The target is SRPBCC family protein, from Bacteria.

Target sequence: MSIHFEHSILVPQSPDDVFATLDDFSATPKWLERCTGIEKLEPGPNSEGQALRYSYLEHGRAGVMEGRISVREPGRRLSMIYVDKMMQVTVDFRMALHNDGTELTHAVTIEPKTFFARLFSPMLRRQLPKQTVGAMEKLRGYLASISMKA

Starting binder, a nanobody, with residues in both chains numbered sequentially as shown: QVQLVESGGGLVQAGGSLRLSCAASGRTSSLYVMGWFRQAPGKERESVAAINLRTGETHYADSVKGRFTISRDNSKNTVYLQMNSLKPEDTAVYYCAAYPSGSIGGLEDSAYWGQGTQVTVSS

The predicted pose of the binder on its target:
């Protein structure tokens, strides 16, 4: 009963530069429209298992999801799992060298945890592709903006 | 702002039937899913049945499947729970819940709840 969508873009930044941007959780609100913050709940360098709190604002309503880094392979892959009582959301980024830049693939998987949440599936199936593509275009713009300053 | 009012609870003998109603009022046009939860003394609240107000799709807890039926009357913003073949184990306070449409996150914090209605099934 999962809902899945993935989208790929080509960007001129290197895989290491794309990874560094995604791995900087303090920067995420600057390119991810609904995100108001990602807070690390434990001190230290980012690693698999790092506890996170994802804060968002959607249609004027604030909320949080608890999560963790599930996969961290510098320059290649960054994945997080976020959960609340209704859903688990897996956010995955994969980077591959493409010429001098990166083919960046973003995948999102939503797993309803309750039959109440399952009833939202038609809306989620309709919204997820739009949100995923939009987020990737915002990320492209953000990557370009920070590359021009460097 | 949405208010939910449950009715139809009461005392019934095992094997009997009851029909619960939940009437929604206020800004109901955004409601997407409605359903029923129940909580017996000393136990956690559990999901019973739910319905998508747009598509009519329903889901039931395994413990009530085949005995309970959720239905809706969109013209009255009301959902019903027909409870047949009641067992003493169905004794609980039944709560109506309503969820507005929304994005991927935030569903847990967006529910409206009724005050609850007592259902007691005697053996």
């Amino acid at each position: 009963m999962s809902i899945h969508f993935e989208h790929s873009i080509l960007v001129p930044q290197s895989p290491d530069d794309v990874f560094a941007t995604l791995d900087d959780f303090s920067a995420t609100p600057k390119w991810l429209e609904r995100c108001t913050g990602i807070e690390k709940l434990e001190p230290g360098p980012n690693s698999e298992g790092q506890a996170l709190r994802y804060s968002y604002l959607e249609h004027g309503r604030a909320g949080v999801m608890e999560g963790r880094i599930s996969v961290r392979e510098p320059g290649r892959r960054l994945s997080m799992i976020y959960v609340d009582k209704m859903m688990q959301v897996t956010v995955d980024f994969r980077m591959a060298l493409h010429n001098d830049g990166t083919e960046l693939t973003h995948a999102v998987t939503i797993e309803p945890k309750t039959f109440f949440a399952r009833l939202f599936s038609p809306m989620l199936r309709r919204q997820l592709p739009k949100q995923t593509v939009g987020a990737m275009e915002k990320l492209r713009g953000y990557l370009a903006s920070i590359s021009m300053k460097a | 702002q949405v208010q939910l009012v449950e009715s139809g609870g009461g005392l019934v003998q095992a094997g009997g039937s009851l029909r619960l109603s939940c009437a929604a009022s206020g800004r109901t046009s955004s409601l997407y899913v409605m359903g029923w939860f129940r909580q017996a003394p000393g136990k956690e609240r559990e999901s019973v049945a739910a319905i998508n107000l747009r598509t009519g799709e329903t889901h039931y807890a395994d413990s009530v499947k085949g005995r309970f039926t959720i239905s809706r009357d969109n013209s009255k913003n009301t959902v019903y729970l027909q409870m047949n073949s009641l067992k003493p184990e169905d004794t609980a306070v039944y709560y109506c819940a309503a969820y507005p449409s929304g994005s991927i996150g935030g569903l847990e914090d967006s529910a409206y709840w009724g005050q609850g209605t007592q259902v007691t099934v005697s053996s």

Every structure and every binding outcome described here is computed, not measured, so read them as predictions rather than experimental results.

The first design combines two substitutions in the binder, V33S in CDR1 and G106L in CDR3. Together they are expected to weaken the complex with the target, so the starting design stays as the reference. In the reference, the binder's Val33 sits against Phe116, Leu119 and Phe120 of a target helix, while the backbone of Gly106 hydrogen-bonds to the target's Tyr56. The model finds no reliable position for either new side chain. Serine is smaller and more polar than valine, which probably suits that greasy surface less well, and leucine adds bulk where glycine had none. The pair was tried together, so the blame can't be divided.

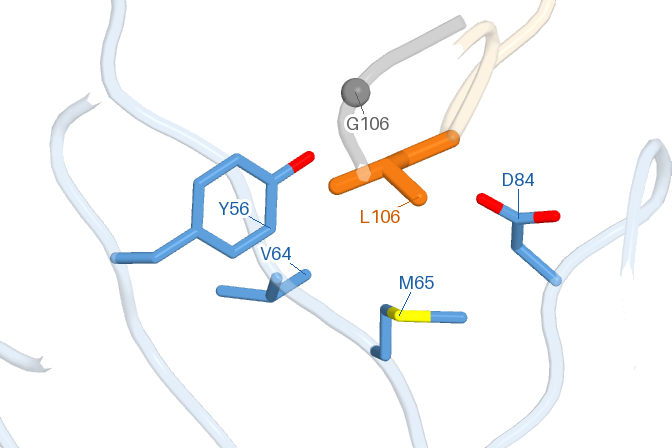
G106L in the binder, with the old side chain in gray, the new one in orange and the target's Tyr56, Val64, Met65 and Asp84 in blue. Each close-up shows one of several predicted models, with close polar atoms joined by dashes; the text goes by what most predictions agree on, which may be fewer bonds.

Next comes E108W, in CDR3. The prediction is no change in binding, and the reference stays. Glu108 lies against the target's Asp84 and Lys85, and its side chain hydrogen-bonds to the backbone of Lys85, but it also brings a negative charge close to Asp84. Tryptophan gives up the hydrogen bond and rests on Lys85 and Met86 instead. Losing a polar contact while removing a charge clash and adding a broad aromatic surface may roughly balance out.

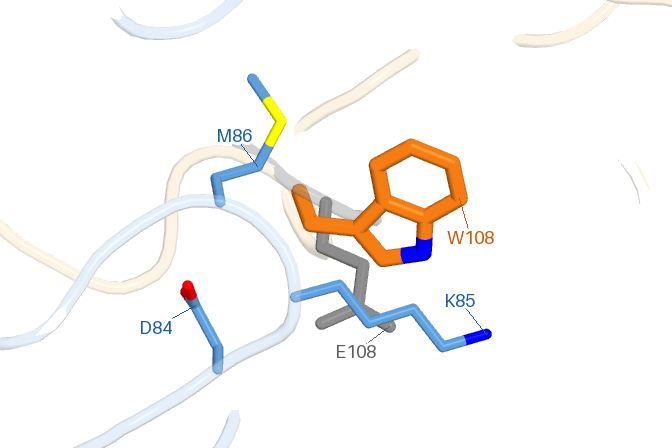
E108W in the binder, beside the target's Asp84, Lys85 and Met86.

Y32F is a change in CDR1 that removes a single hydroxyl group. The predicted outcome for binding is a decline, and the reference stays. Tyr32 packs against the target's Phe120 and Met123, and its side chain hydrogen-bonds to the backbone of Met123. Phenylalanine keeps the ring but can't make that hydrogen bond, which is the likeliest cost. The model gives no trustworthy placement for the new side chain, so its contacts can't be compared directly.

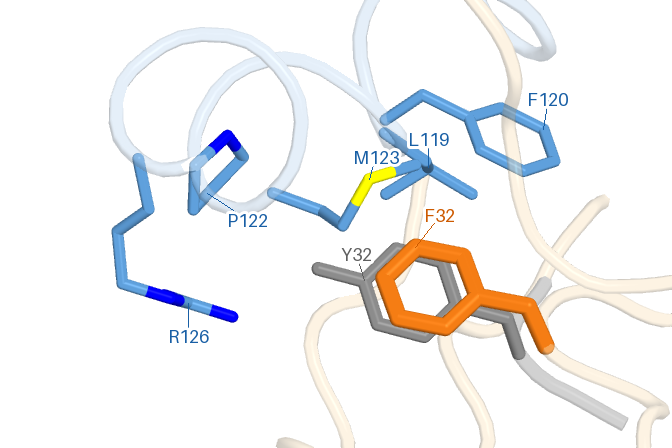
Y32F in the binder, with the target's Leu119, Phe120, Pro122, Met123 and Arg126.

V33T returns to CDR1 and swaps valine for a side chain of similar size that carries a hydroxyl. In the predictions it underperforms the reference, which is kept. Val33 touches only greasy target side chains: Phe116, Leu119 and Phe120. Threonine's added polarity is a plausible handicap there, though the variant's pose is too uncertain to show which contacts survive.

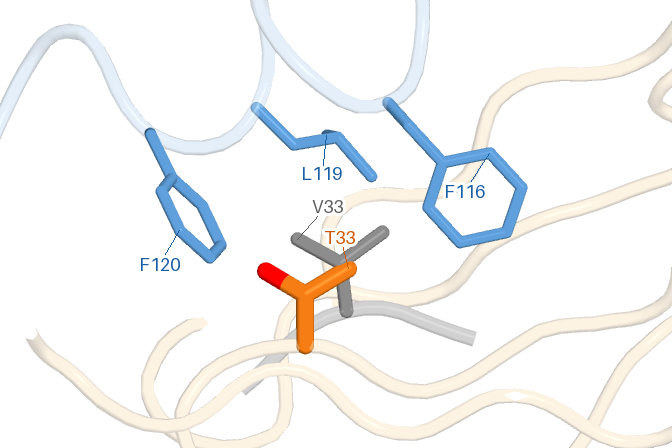
V33T in the binder, facing the target's Phe116, Leu119 and Phe120.

H59E places a negative charge in CDR2. All told, the variant is predicted to bind the target no differently, so the reference stays. His59 rests on the target's Phe115 and Leu119. Glutamate holds both contacts and adds a salt bridge to the target's Arg118. Elsewhere, the binder's Tyr112 gains a contact with the target's Arg61, while Glu57 loses its contact with Leu119. The contacts don't explain why a new salt bridge brings no net gain.

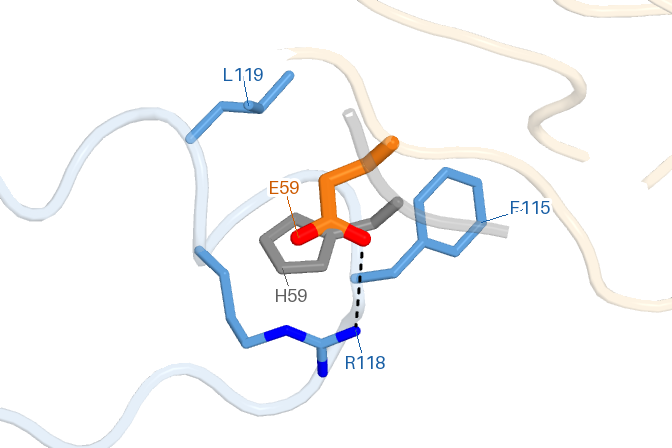
H59E in the binder, near the target's Phe115, Arg118 and Leu119.

I104M trades one greasy CDR3 side chain for a longer, more flexible one. It leaves the binder's predicted hold on the target as it was, and the reference is unchanged. Ile104 nestles against the target's Ile110, Leu124 and Gln131. Methionine lets go of Ile110, keeps the other two and reaches Gln127 and Leu128. One set of mostly greasy contacts replaces another, which fits the even result.

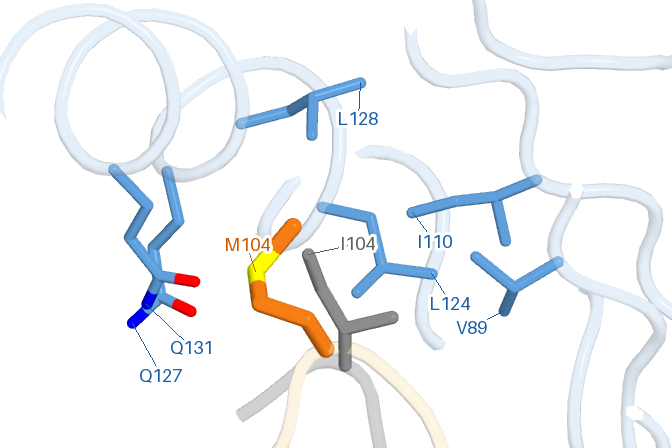
I104M in the binder, among the target's Val89, Ile110, Leu124, Gln127, Leu128 and Gln131.

Y32V and L107I are tried together, one in CDR1 and the other in CDR3. The pair is expected to weaken the complex, and the reference stays. Valine loses both the aromatic ring of Tyr32 and its hydrogen bond to the backbone of the target's Met123. Leu107 packs on the target's Met86, Met87 and Phe120; isoleucine is just as greasy but shaped differently. Neither new side chain settles into a dependable position. The missing hydrogen bond is a likely contributor, but the share due to L107I is unknown.

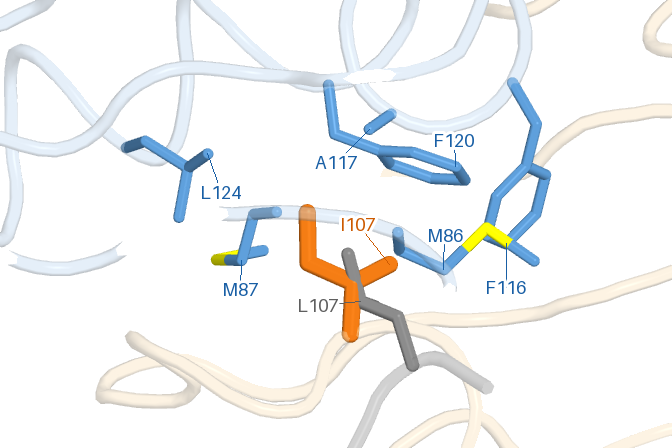
L107I in the binder, with the target's Met86, Met87, Phe116, Ala117, Phe120 and Leu124.

N52M changes a polar CDR2 residue into a greasy one. The prediction is a worse binder, and the reference stays. The side chain of Asn52 hydrogen-bonds to the backbone of the target's Leu119. Methionine can't replace that bond, which probably accounts for at least part of the loss. Its modelled position is too unsure to tell whether it finds any greasy contact in exchange.

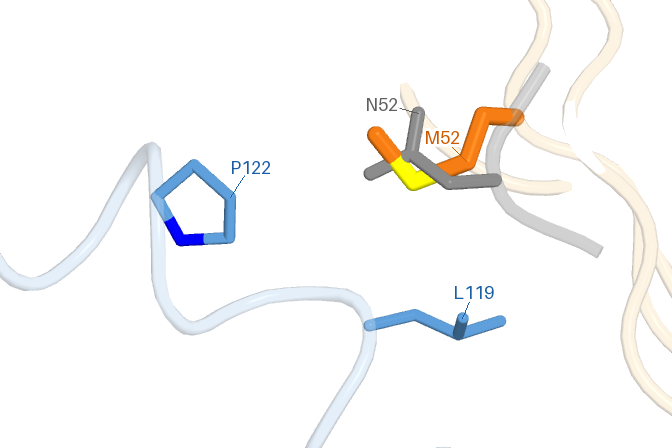
N52M in the binder, near the target's Leu119 and Pro122.

G105F/E108D alters two CDR3 positions. The predicted outcome for binding is an improvement, and this design becomes the reference, carrying both substitutions forward. Gly105 had only slight contact with the target's Tyr56 and Met65. Phenylalanine packs against Tyr54, Met65, Tyr82 and Val89, a largely aromatic and greasy patch. Asp108 touches Asp84, Lys85 and Met86 but no longer hydrogen-bonds to the backbone of Lys85. Tyr112 also gains a contact with the target's Arg61, while Ala50 loses one with Phe115. The new aromatic surface is the most visible gain, though the pair was not separated.

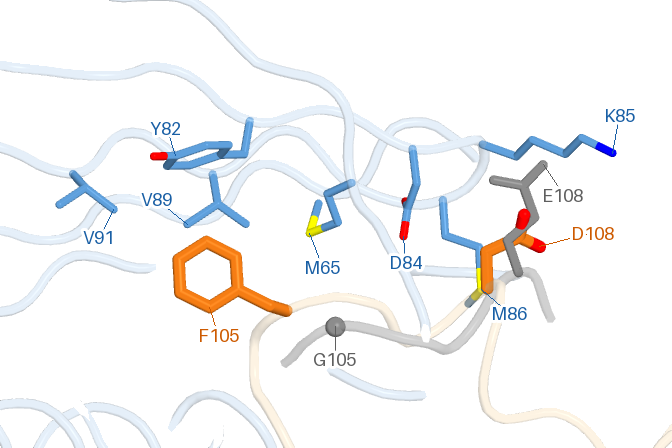
G105F and E108D in the binder, with the target's Met65, Tyr82, Asp84, Lys85, Met86, Val89 and Val91.

A50E/E57T makes two changes in CDR2. In the predictions it falls far behind the reference, which stays. Ala50 is a small residue against the target's Phe116. Glutamate touches Phe116 and Leu119, but it probably pays a price for placing a charge on a greasy surface. Thr57 keeps the contact with Leu119 that Glu57 made, and Asp108 loses its contact with Lys85. The individual effects of the two substitutions remain unknown.

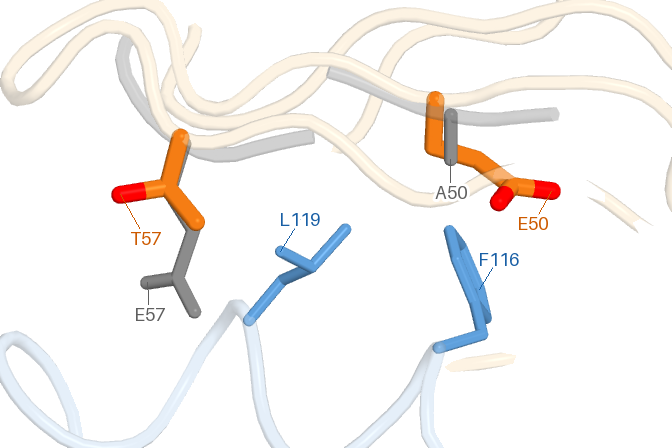
A50E and E57T in the binder, beside the target's Phe116 and Leu119.

V33I adds a little greasy bulk in CDR1. All told, the variant is predicted to bind the target more weakly, and the reference stays. Isoleucine touches the same Phe116, Leu119 and Phe120 as valine did. The losses appear in CDR3: Phe105 leaves the target's Tyr82, and Asp109 gives up both its contact with Gly63 and its side chain's hydrogen bond to the backbone of Val64. The extra bulk may be poorly tolerated, but the contacts don't show how it would cause those distant changes.

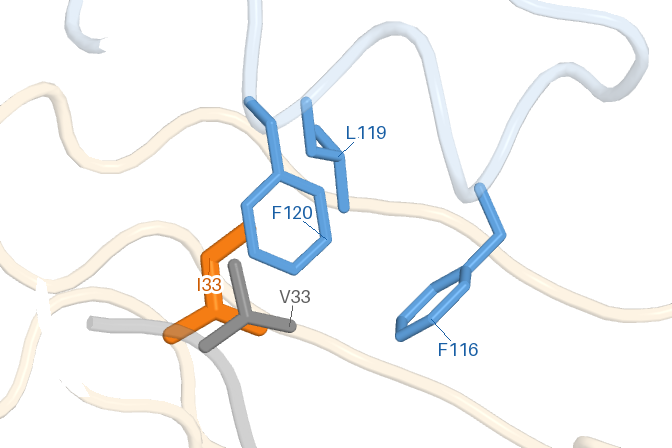
V33I in the binder, against the target's Phe116, Leu119 and Phe120.

N52T/F105G changes CDR2 and returns position 105 to glycine. Its predicted hold on the target is looser than the reference's, so the reference stays. Thr52 packs on Leu119 but loses the hydrogen bond to that residue's backbone. Gly105 gives up the contacts with Tyr54, Tyr82 and Val89, keeping only a light touch on Tyr56 and Met65. Two new contacts, from Pro100 to the target's His59 and from the backbone of Gly106 to Asp84, don't make up the difference. Losing the aromatic ring and the hydrogen bond could both matter.

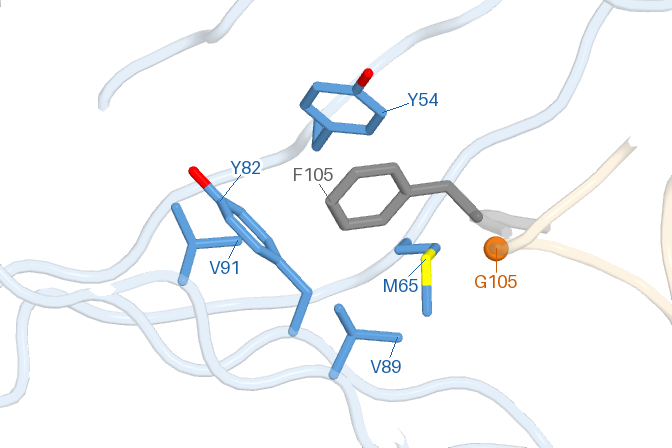
F105G in the binder, with the target's Tyr54, Met65, Tyr82, Val89 and Val91.

Y32M puts a flexible, greasy side chain in CDR1. It is expected to weaken the complex greatly, and the reference stays. Methionine still touches the target's Met123 but loses Phe120 and the hydrogen bond to the backbone of Met123. Asp109 also loses its contacts with Gly63 and Val64, while Ser47 gains one with Phe116. Greasiness alone appears to be a poor substitute for tyrosine's ring and hydroxyl.

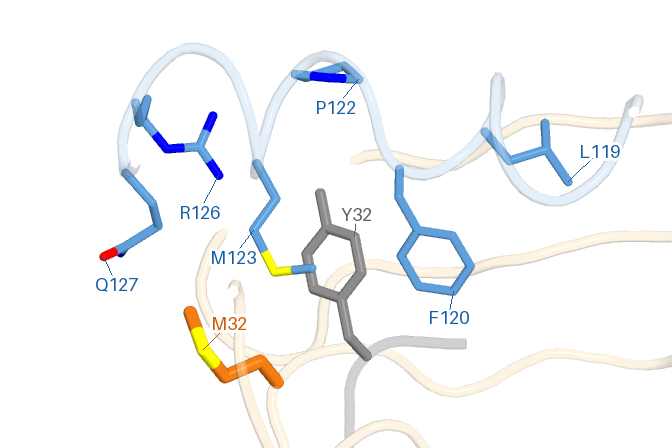
Y32M in the binder, near the target's Leu119, Phe120, Pro122, Met123, Arg126 and Gln127.

Y32F/S110N pairs the earlier CDR1 substitution with one in CDR3. The prediction is a worse binder, and the reference stays. This time Phe32 has a clear position, packed on Phe120, Pro122 and Met123, yet the hydrogen bond to the backbone of Met123 is gone. Asn110 gains a contact with the target's Glu58, where Ser110 had only grazed Arg61. Contacts from Phe105 to Tyr82, Asp108 to Lys85 and Asp109 to Gly63 disappear. The missing hydroxyl again offers a reasonable explanation, though S110N may contribute.

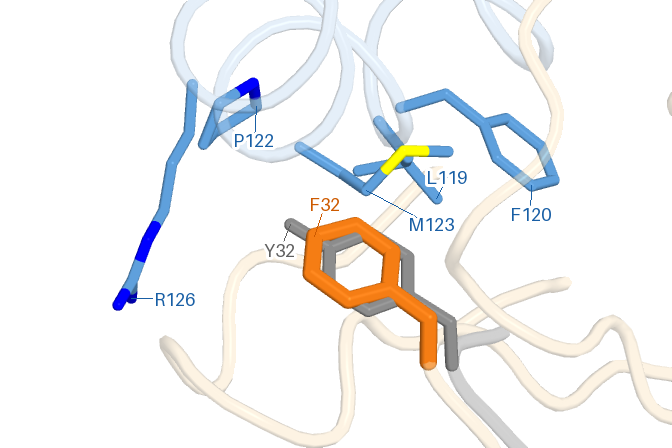
Y32F in the binder, with the target's Leu119, Phe120, Pro122, Met123 and Arg126.

V33L/Y112K changes one residue in CDR1 and one in CDR3. The predicted outcome for binding is a decline, and the reference stays. Leu33 keeps all three of valine's contacts. At position 112, the tyrosine that packed on the target's Arg61 gives way to a lysine, setting two positive charges close together. That repulsion probably hurts, but V33L may do so too. Contacts from Ser103 to Glu58, Phe105 to Tyr82 and Asp109 to Gly63 are also lost.

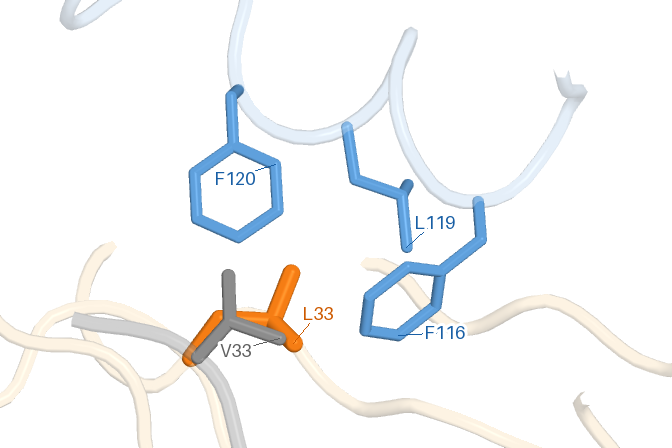
V33L in the binder, against the target's Phe116, Leu119 and Phe120.

D109N replaces a charged CDR3 side chain with a neutral one of nearly the same size. In the predictions it outperforms the reference and takes its place, so Asn109 carries forward. The residue's backbone keeps its hydrogen bond to Arg61. Its side chain now hydrogen-bonds to the backbone of Ala62 rather than Val64, and the contact with Gly63 goes. Elsewhere, Gly106 loses its backbone hydrogen bond to Tyr56, Leu107 loses Met87, and Asp108 comes close to the like-charged Asp84. A neutral side chain may suit this spot better, but the contacts show a trade and don't fully explain the gain.

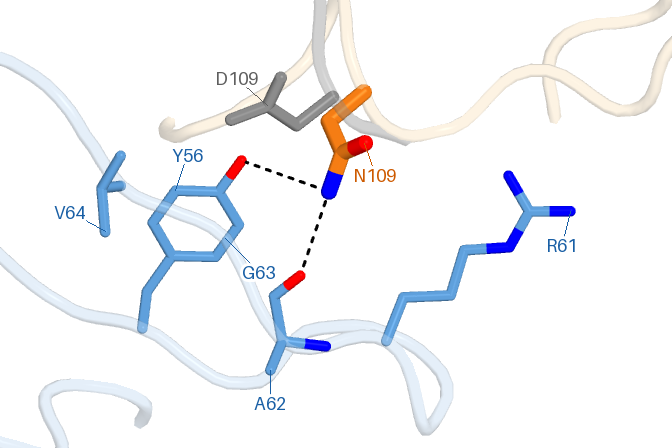
D109N in the binder, with the target's Tyr56, Arg61, Ala62, Gly63 and Val64.

H59I/D108Y joins a CDR2 substitution to one in CDR3. All told, the variant is predicted to bind the target more weakly, and the reference stays. Ile59 keeps histidine's contacts with Phe115, Phe116 and Leu119. Tyr108 rests on Lys85 and Met86 and removes the charge clash with Asp84, but loses the side chain's hydrogen bond to the backbone of Lys85. Asn109 also loses its hydrogen bond to the backbone of Ala62. Those lost polar contacts are a plausible cause, though the two substitutions can't be separated.

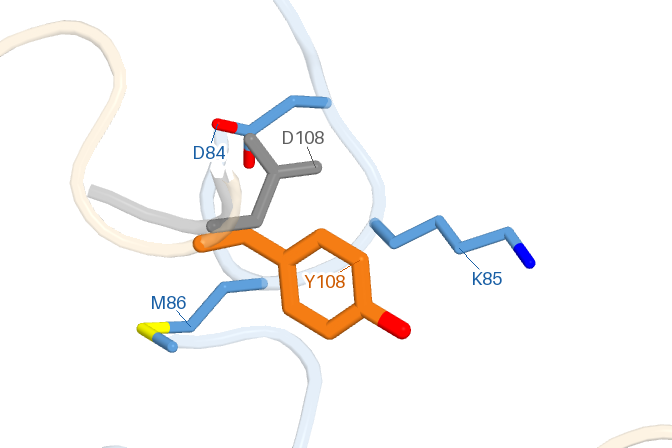
D108Y in the binder, near the target's Asp84, Lys85 and Met86.

The best design overall is therefore the starting nanobody with G105F, E108D and D109N, predicted to bind far better than the start: QVQLVESGGGLVQAGGSLRLSCAASGRTSSLYVMGWFRQAPGKERESVAAINLRTGETHYADSVKGRFTISRDNSKNTVYLQMNSLKPEDTAVYYCAAYPSGSIFGLDNSAYWGQGTQVTVSS

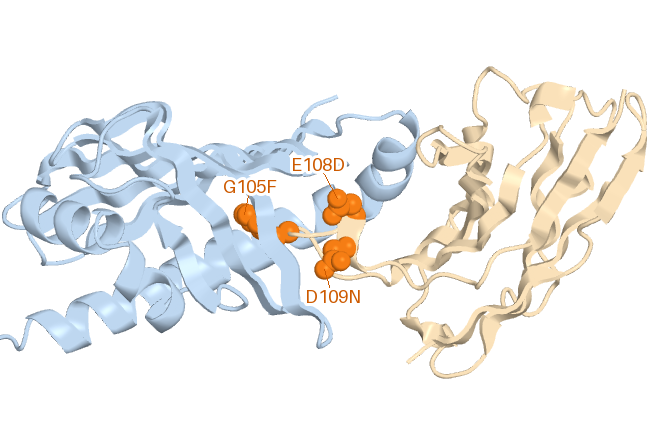
The whole final complex, with the target in pale blue, the binder in pale orange and the side chains that differ from the start as orange spheres.

What this target wants, as far as the predictions go, is a binder that covers its greasy helix and also satisfies a few exact polar contacts. Tyr32 is the clearest case. Both the ring and the hydroxyl seem to matter, since every replacement tried there falls short, including phenylalanine on its own. Position 33 favors valine: threonine and isoleucine each do worse alone, and serine and leucine do worse in combinations. Asn52 is best kept for its hydrogen bond to the backbone of Leu119; methionine alone does worse, as does threonine alongside F105G.

In CDR3, position 105 appears to want a large aromatic side chain against Tyr54, Met65, Tyr82 and Val89, although phenylalanine was never tested alone. Position 109 favors neutral asparagine over aspartate. Position 104 accepts either isoleucine or methionine, so a greasy side chain seems to be enough.

Other positions call for more caution. Position 59 tolerates glutamate, while isoleucine was tried only within a weaker pair. Position 108 tolerated tryptophan in the starting design, but tyrosine appeared in a weaker pair later on, so an aromatic there is not a safe default. The predictions also advise against placing a charge at position 50, beside Phe116, or a positive charge at position 112, beside Arg61, though each of those warnings comes from a paired change.